A binder for this site on the DUF6876 domain-containing protein of Piscirickettsia salmonis faces a mixed surface. Aromatic and aliphatic side chains, which favor burial, lie among aspartates, which are costly to remove from water without a polar partner.

The target sequence is: MYAKEINLKKTFTEFMNELKHFTGTEKYHKSFLNTYVTDGVNYLAENLDCFWLMDDIAIFARPYTRLGLIIVEYCDNKKVLTISDGNRILVKNKYKDSSFSIKPTSKIIIYFCDNVLLLPSEK

The starting nanobody (VHH) is: QLQLVESGGGLVQAGGSLRLSCTASGSTILMGWFRQGPGKEREFVAYIYSRGNYIYYADSVKGRFTISRDNAKNTLYLQMNSLKSEDTAVYYCAARYSGPSGNDEVWGKGTRVTVSS

Predicted complex (target, then binder):
Amino acid sequence: MYAKEINLKKTFTEFMNELKHFTGTEKYHKSFLNTYVTDGVNYLAENLDCFWLMDDIAIFARPYTRLGLIIVEYCDNKKVLTISDGNRILVKNKYKDSSFSIKPTSKIIIYFCDNVLLLPSEK
Amino acid sequence: QLQLVESGGGLVQAGGSLRLSCTASGSTILMGWFRQGPGKEREFVAYIYSRGNYIYYADSVKGRFTISRDNAKNTLYLQMNSLKSEDTAVYYCAARYSGPSGNDEVWGKGTRVTVSS
Repeated sequence: MYAKEINLKKTFTEFMNELKHFTGTEKYHKSFLNTYVTDGVNYLAENLDCFWLMDDIAIFARPYTRLGLIIVEYCDNKKVLTISDGNRILVKNKYKDSSFSIKPTSKIIIYFCDNVLLLPSEK
Repeated sequence: QLQLVESGGGLVQAGGSLRLSCTASGSTILMGWFRQGPGKEREFVAYIYSRGNYIYYADSVKGRFTISRDNAKNTLYLQMNSLKSEDTAVYYCAARYSGPSGNDEVWGKGTRVTVSS
């Protein structure tokens, strides 16, 4: 209920600015493939209805977890998910189905480390 | 607790085809296929969401494998064509469902596929 009200009444820019206030996590929320999400990622996924993105990250980044910190960028206007180790692109996936839209101008950055998806501000 | 049962594995010659099935004991959010070849880590093959009919394939199987779902039977299928020796693996069905924790996952016991040259 609260998450839907926030989603209905905020601009995307205001919402993304709120995410920067997540500087750590109280809980690790269990997700797919023995992956966990922080409070900030959980808040993001609930409010933007994008747990599908978290599942995709868990699937695509799994082979590369031994590289340490994995950086994930999703660009909604291009429908492109990019996963990197900071030096090179490991995965680049283009989504063709419009049902996986979040917000047309949005760019979302997620870190994946030690089986945890976290916001950059939570590192 | 949700259960997954795979079937359809077997021995097949290179270039041949097999169809795998995975039946879930209840509704799922996401179902998919993963595989583990000899001496390799488990890797993603394909998945399908119940929501939005989103279908997704690993690059290594695109154009050769087709995933499909029969929602009335809670059954996931994987049609594997043009099989290669590198497709030899134990194939696992996995699902994400709304269980006690809200985001639970479950795995089948696997079905073995052997591709001979």

All structures and changes in binding are computed, not measured, and reflect how a structure prediction model rates each variant's interface. Residues are numbered sequentially along each chain, without an antibody numbering scheme.

Step 1 combines Y54→D and R96→F. Binder Y54 rests against target Y95 and F100, while binder R96 lies on target F32 and forms a salt bridge with the helical D55. The substitutions reduce predicted affinity. No reliable pose emerges, and the loss cannot be assigned to either mutation.

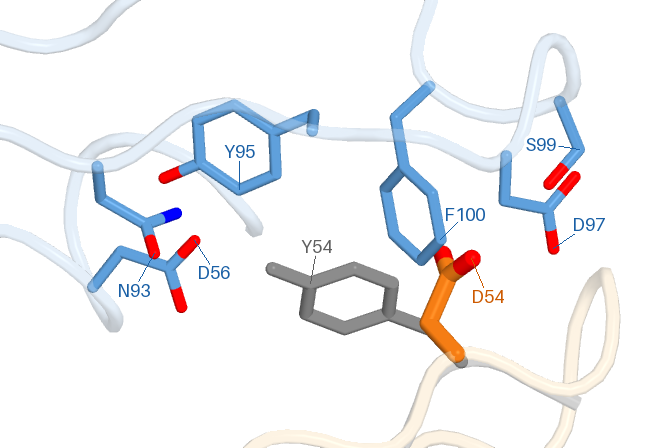
Y54→D is overlaid on the earlier pose near target Y95 and F100, with the old side chain gray, the new one orange and target residues blue. In every panel, a dashed line is a polar contact in that particular model; some don't hold up in repeat predictions, and the text doesn't count them.

Step 2 makes R96→Y alone, replacing the partner of target F32 and D55. Against the starting design, the computed outcome is negative for binding. The pose is uncertain, but lost charge is a likely cause, since tyrosine can pack against a ring yet cannot form a salt bridge.

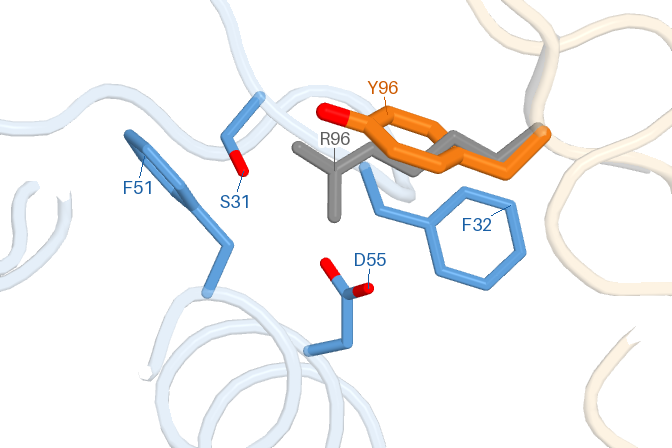
R96→Y is overlaid on the earlier pose beside target F32 and D55.

Step 3 pairs R96→Y with Y54→D, also removing the ring that meets target Y95 and F100. This binder is predicted to engage far less tightly than the start. It cannot be placed reliably, though comparison with step 2 suggests an added cost for putting aspartate against aromatic residues.

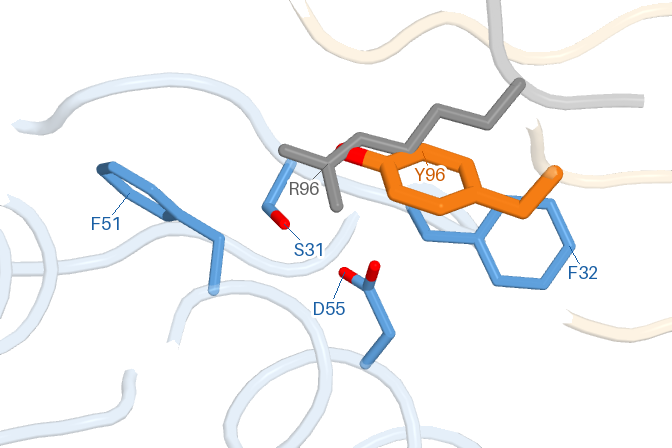
R96→Y is shown with target F32, F51 and D55.

Step 4 introduces Y54→R, at the same aromatic patch, and E105→P, where the glutamate touches target F32 and hydrogen bonds to the L33 backbone. The pair lowers modelled affinity. The geometry is unresolved; lost ring packing or proline's constraint on the backbone could be responsible.

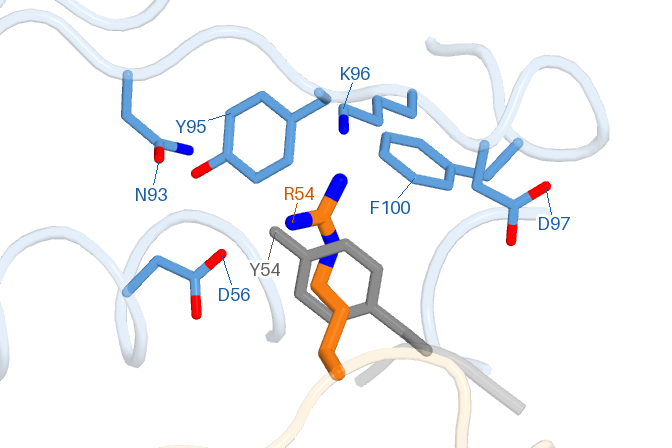
Y54→R is shown near target Y95, D97 and F100.

Step 5 tests Y54→L and R96→H, altering the contacts with target Y95 and F100 and with F32 and D55, respectively. The computed effect on binding is strongly negative, so the start remains the best design so far. No dependable pose results, but histidine, short and mostly neutral, is probably a poor substitute in the salt bridge.

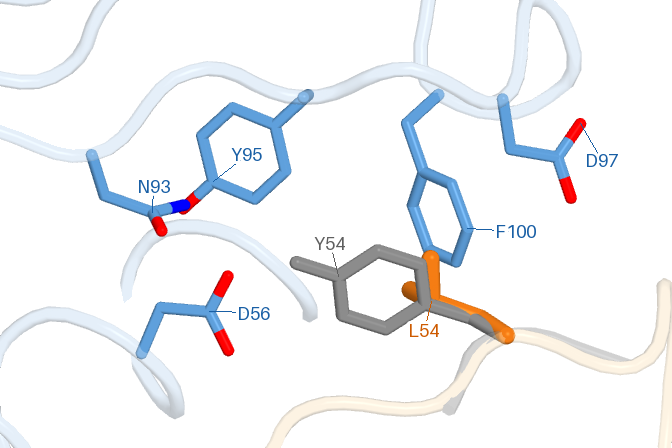
Y54→L is superimposed on the earlier pose near target Y95 and F100.

Step 6 makes G52→Y and N103→Y. The glycine only grazes target D97 and S99, as the asparagine does target K30 and S31. The resulting binder is expected to engage more tightly, and both mutations are kept. In a shifted pose, binder Y52 meets target S99 and F100, and binder Y103 meets target F51. Added buried surface plausibly explains the gain, though the two contributions cannot be separated.

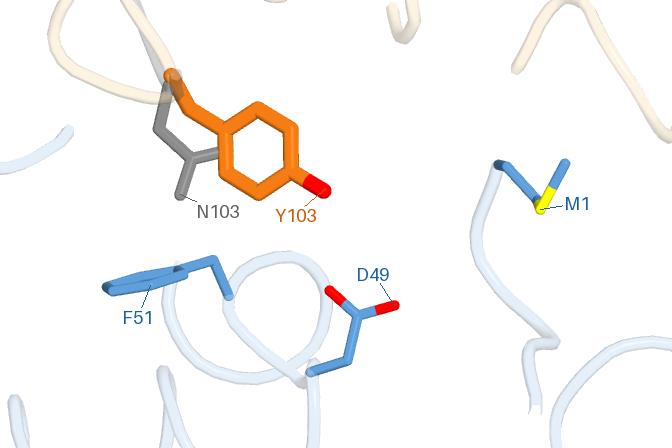
N103→Y is shown near target F51, with the old binder overlaid on the new pose.

Step 7 applies E105→F to a residue now lying against target F32. The substitution reduces predicted affinity and is dropped. With no trustworthy pose, one can only infer that this loop suits a flexible polar neighbor better than another ring.

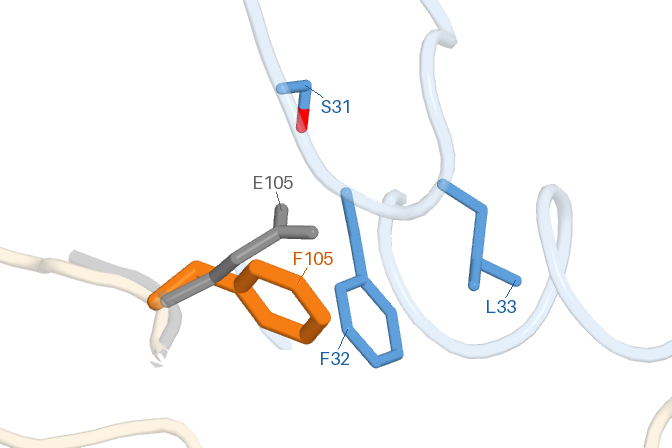
E105→F is overlaid on the earlier pose beside target S31, F32 and L33.

Step 8 makes S98→L at a binder position without persistent target contact. Relative to the best design so far, the computed outcome is positive for binding, and the leucine is retained. It too lacks a stable contact. Binder I29 newly touches target M1, but the contacts do not clearly explain the gain.

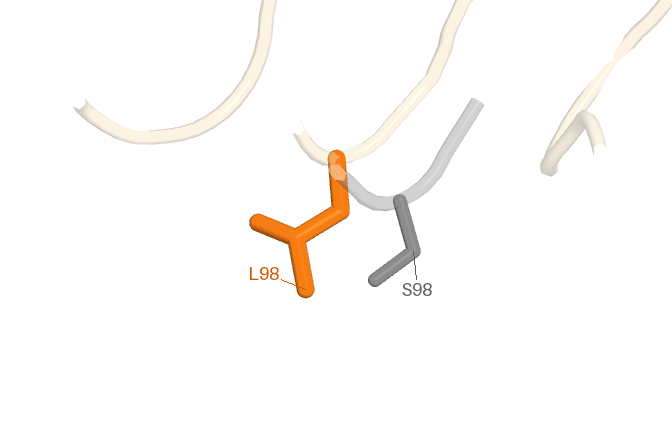
S98→L is shown with no target residue close enough to draw.

Step 9 combines Y54→S and R96→H, replacing the ring on target Y95 and F100 and the salt bridge to target D55. This variant is predicted to bind far less tightly than the best design so far and is set aside. Its placement is uncertain, but as in step 5, giving up aromatic packing and charge together appears costly.

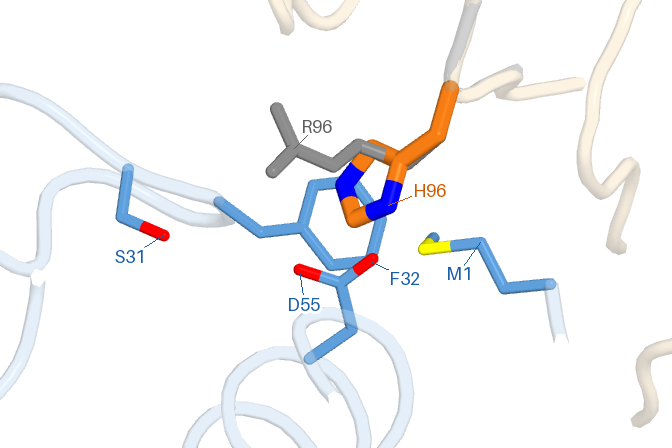
R96→H is superimposed on the earlier pose near target F32 and D55.

Step 10 makes Y49→F. The tyrosine packs against target W52 and F100 and hydrogen bonds to target D56 and the W52 backbone. The substitution sharply reduces modelled affinity and is not kept. F49 retains only the packing on target W52, while binder I29 loses target M1 and binder Y54 loses target F100. Because only a hydroxyl is removed, its hydrogen bonds probably help seat the binder against the helix.

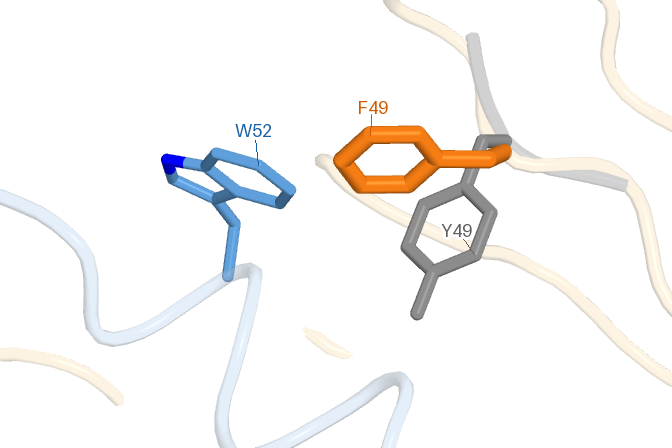
Y49→F is shown beside target W52, with the old binder overlaid on the new pose.

Step 11 joins R96→H with E105→M. Both original residues touch target F32, the arginine also pairing with target D55 and the glutamate bonding to the L33 backbone. The computed outcome is strongly negative for binding, and neither is retained. No pose is credible, although losing polar anchors around target F32 is a reasonable explanation.

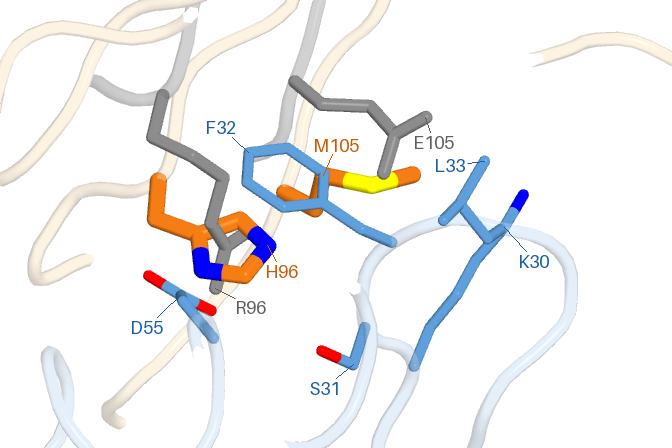
R96→H and E105→M are shown with target F32, L33 and D55.

Step 12 tests R51→L. This arginine pairs with target D49 in the starting design but now only brushes target M1 and Y2. The variant is predicted to engage about as tightly as the best design so far, which stays unchanged. L51 finds no lasting partner, and binder I29 leaves target M1, suggesting that these contacts matter little in this pose.

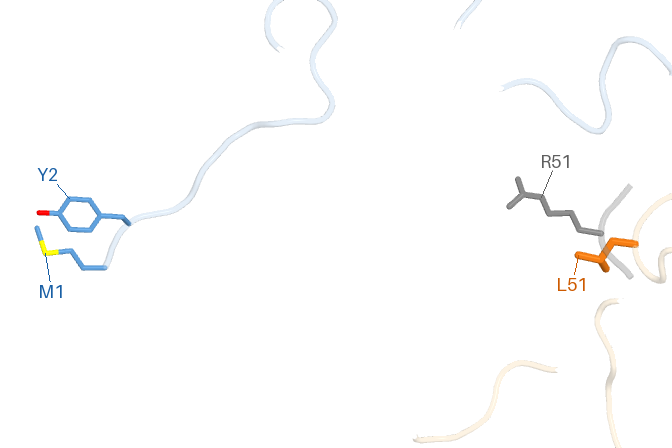
R51→L is shown near target M1 and Y2.

Step 13 introduces I29→W, at the contact with target M1, and Y49→K, replacing the tyrosine bonded to target D56 and the W52 backbone. The substitutions enhance predicted affinity and are carried forward. Binder W29 hydrogen bonds to target D55, and K49 preserves the backbone bond while forming a salt bridge with target D56, against which binder Y47 now packs. Unlike phenylalanine, lysine remains a hydrogen bond donor, which may explain its fit, although credit belongs to the pair.

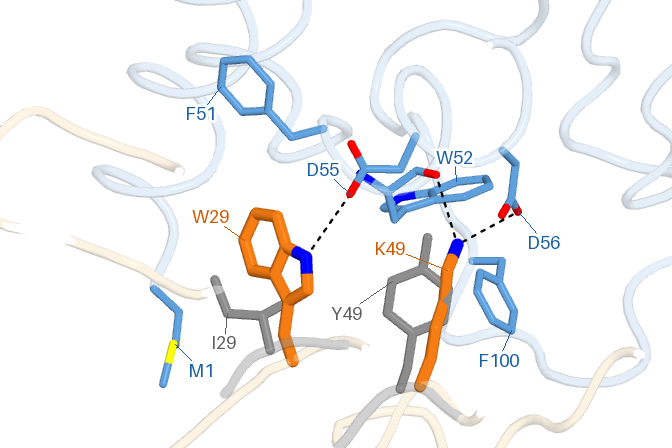
Y49→K and I29→W are shown with target W52, D55 and D56.

Step 14 makes Y52→W and Y54→N. Binder Y52 contacts target W52, S99 and F100; binder Y54 contacts target Y95 and F100 and now hydrogen bonds to N93. The computed result is negative for binding, and both are discarded. The new tryptophan keeps its predecessor's packing and adds a bond to the target S99 backbone, but N54 scarcely reaches the target, making the lost ring the likelier cause.

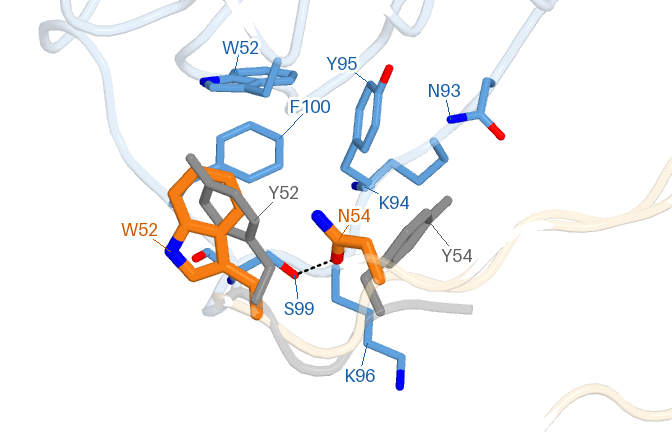
Y52→W and Y54→N are shown near target W52, N93, Y95, S99 and F100.

Step 15 combines W29→Y, at the hydrogen bond to target D55, with Y52→S, removing a ring from target W52, S99 and F100. This binder is expected to engage more tightly and becomes the best design so far. Y29 maintains the bond, and S52 gains one to target D97. Binder R51 now lies against target S99 and F100 and bonds to the S99 backbone. The smaller serine may make room for the arginine, though neither mutation is tested alone.

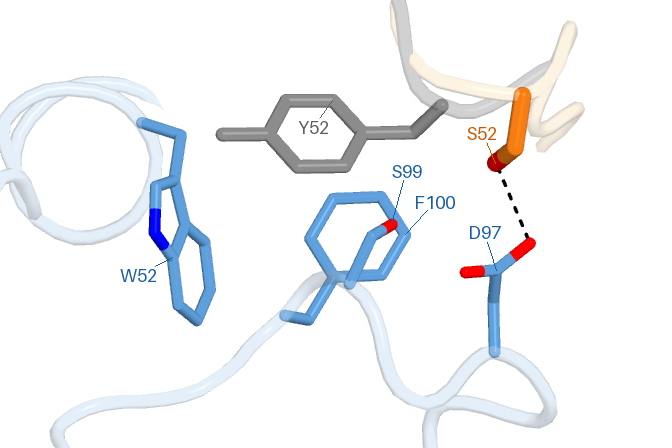
Y52→S is shown with target W52, D97, S99 and F100.

Step 16 makes K49→N and R51→D. These residues form salt bridges with target D56 and D49 and bond to the target W52 and S99 backbones, respectively. The substitutions greatly reduce predicted affinity and are rejected. In a different pose, N49 hydrogen bonds to target D56 and D51 to target S99, but both salt bridges are gone. Trading two positive charges for a negative one probably suits this acidic surface poorly.

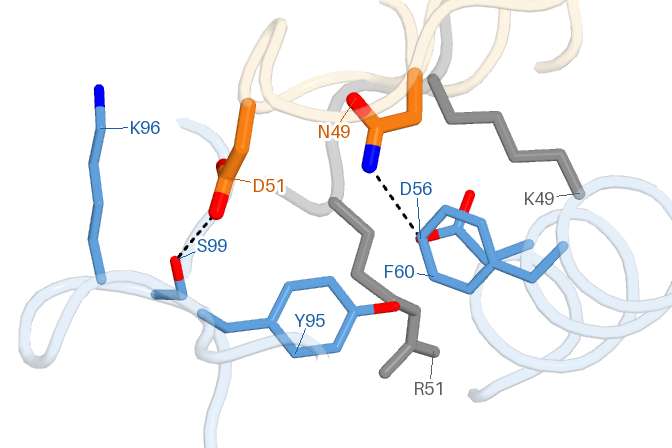
K49→N and R51→D are shown near target D56 and S99, with the old binder overlaid on the new pose.

The best design overall comes from step 15 and differs from the start by I29→Y, Y49→K, G52→S, S98→L and N103→Y. It is predicted to bind far better than the start, with a confidently modelled interface.

Its sequence is: QLQLVESGGGLVQAGGSLRLSCTASGSTYLMGWFRQGPGKEREFVAYIKSRSNYIYYADSVKGRFTISRDNAKNTLYLQMNSLKSEDTAVYYCAARYLGPSGYDEVWGKGTRVTVSS

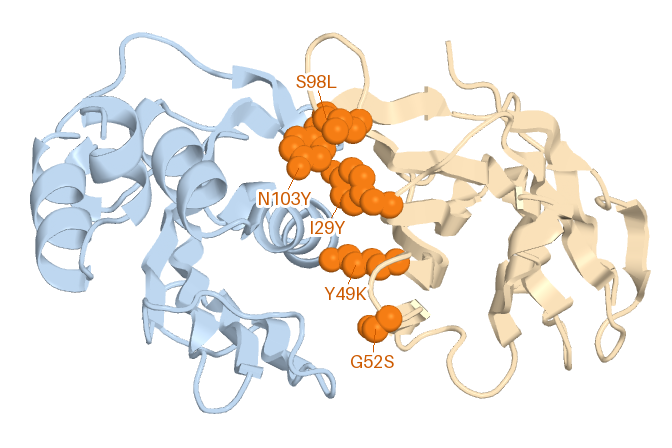
The final complex is shown with the target pale blue, the binder pale orange and side chains that differ from the start as orange spheres.

The predictions favor a binder that meets the target's aspartates with cations and hydrogen bond donors. Binder R96 pairs with target D55, and position 49 does best with a long donor, such as lysine or tyrosine, that reaches both target D56 and the W52 backbone. Binder Y29, S52 and R51 serve target D55, D97 and D49, respectively, although R51 appears dispensable in an earlier pose.

Around these polar contacts, the favored design sets binder Y54 against target Y95 and F100, and binder Y103 against target F51, while binder E105 holds the target loop at F32 and L33. Binder F34, F44, Y47, Y56 and W107 supply further aromatic packing, and E41 pairs with target R66, but none is varied here. The predictions argue against removing the charge at binder position 96, the donor at 49 or the ring at 54, and against a hydrophobic residue at 105. Every variant that adds an aspartate to this already acidic interface also fares worse, although each carries a second mutation.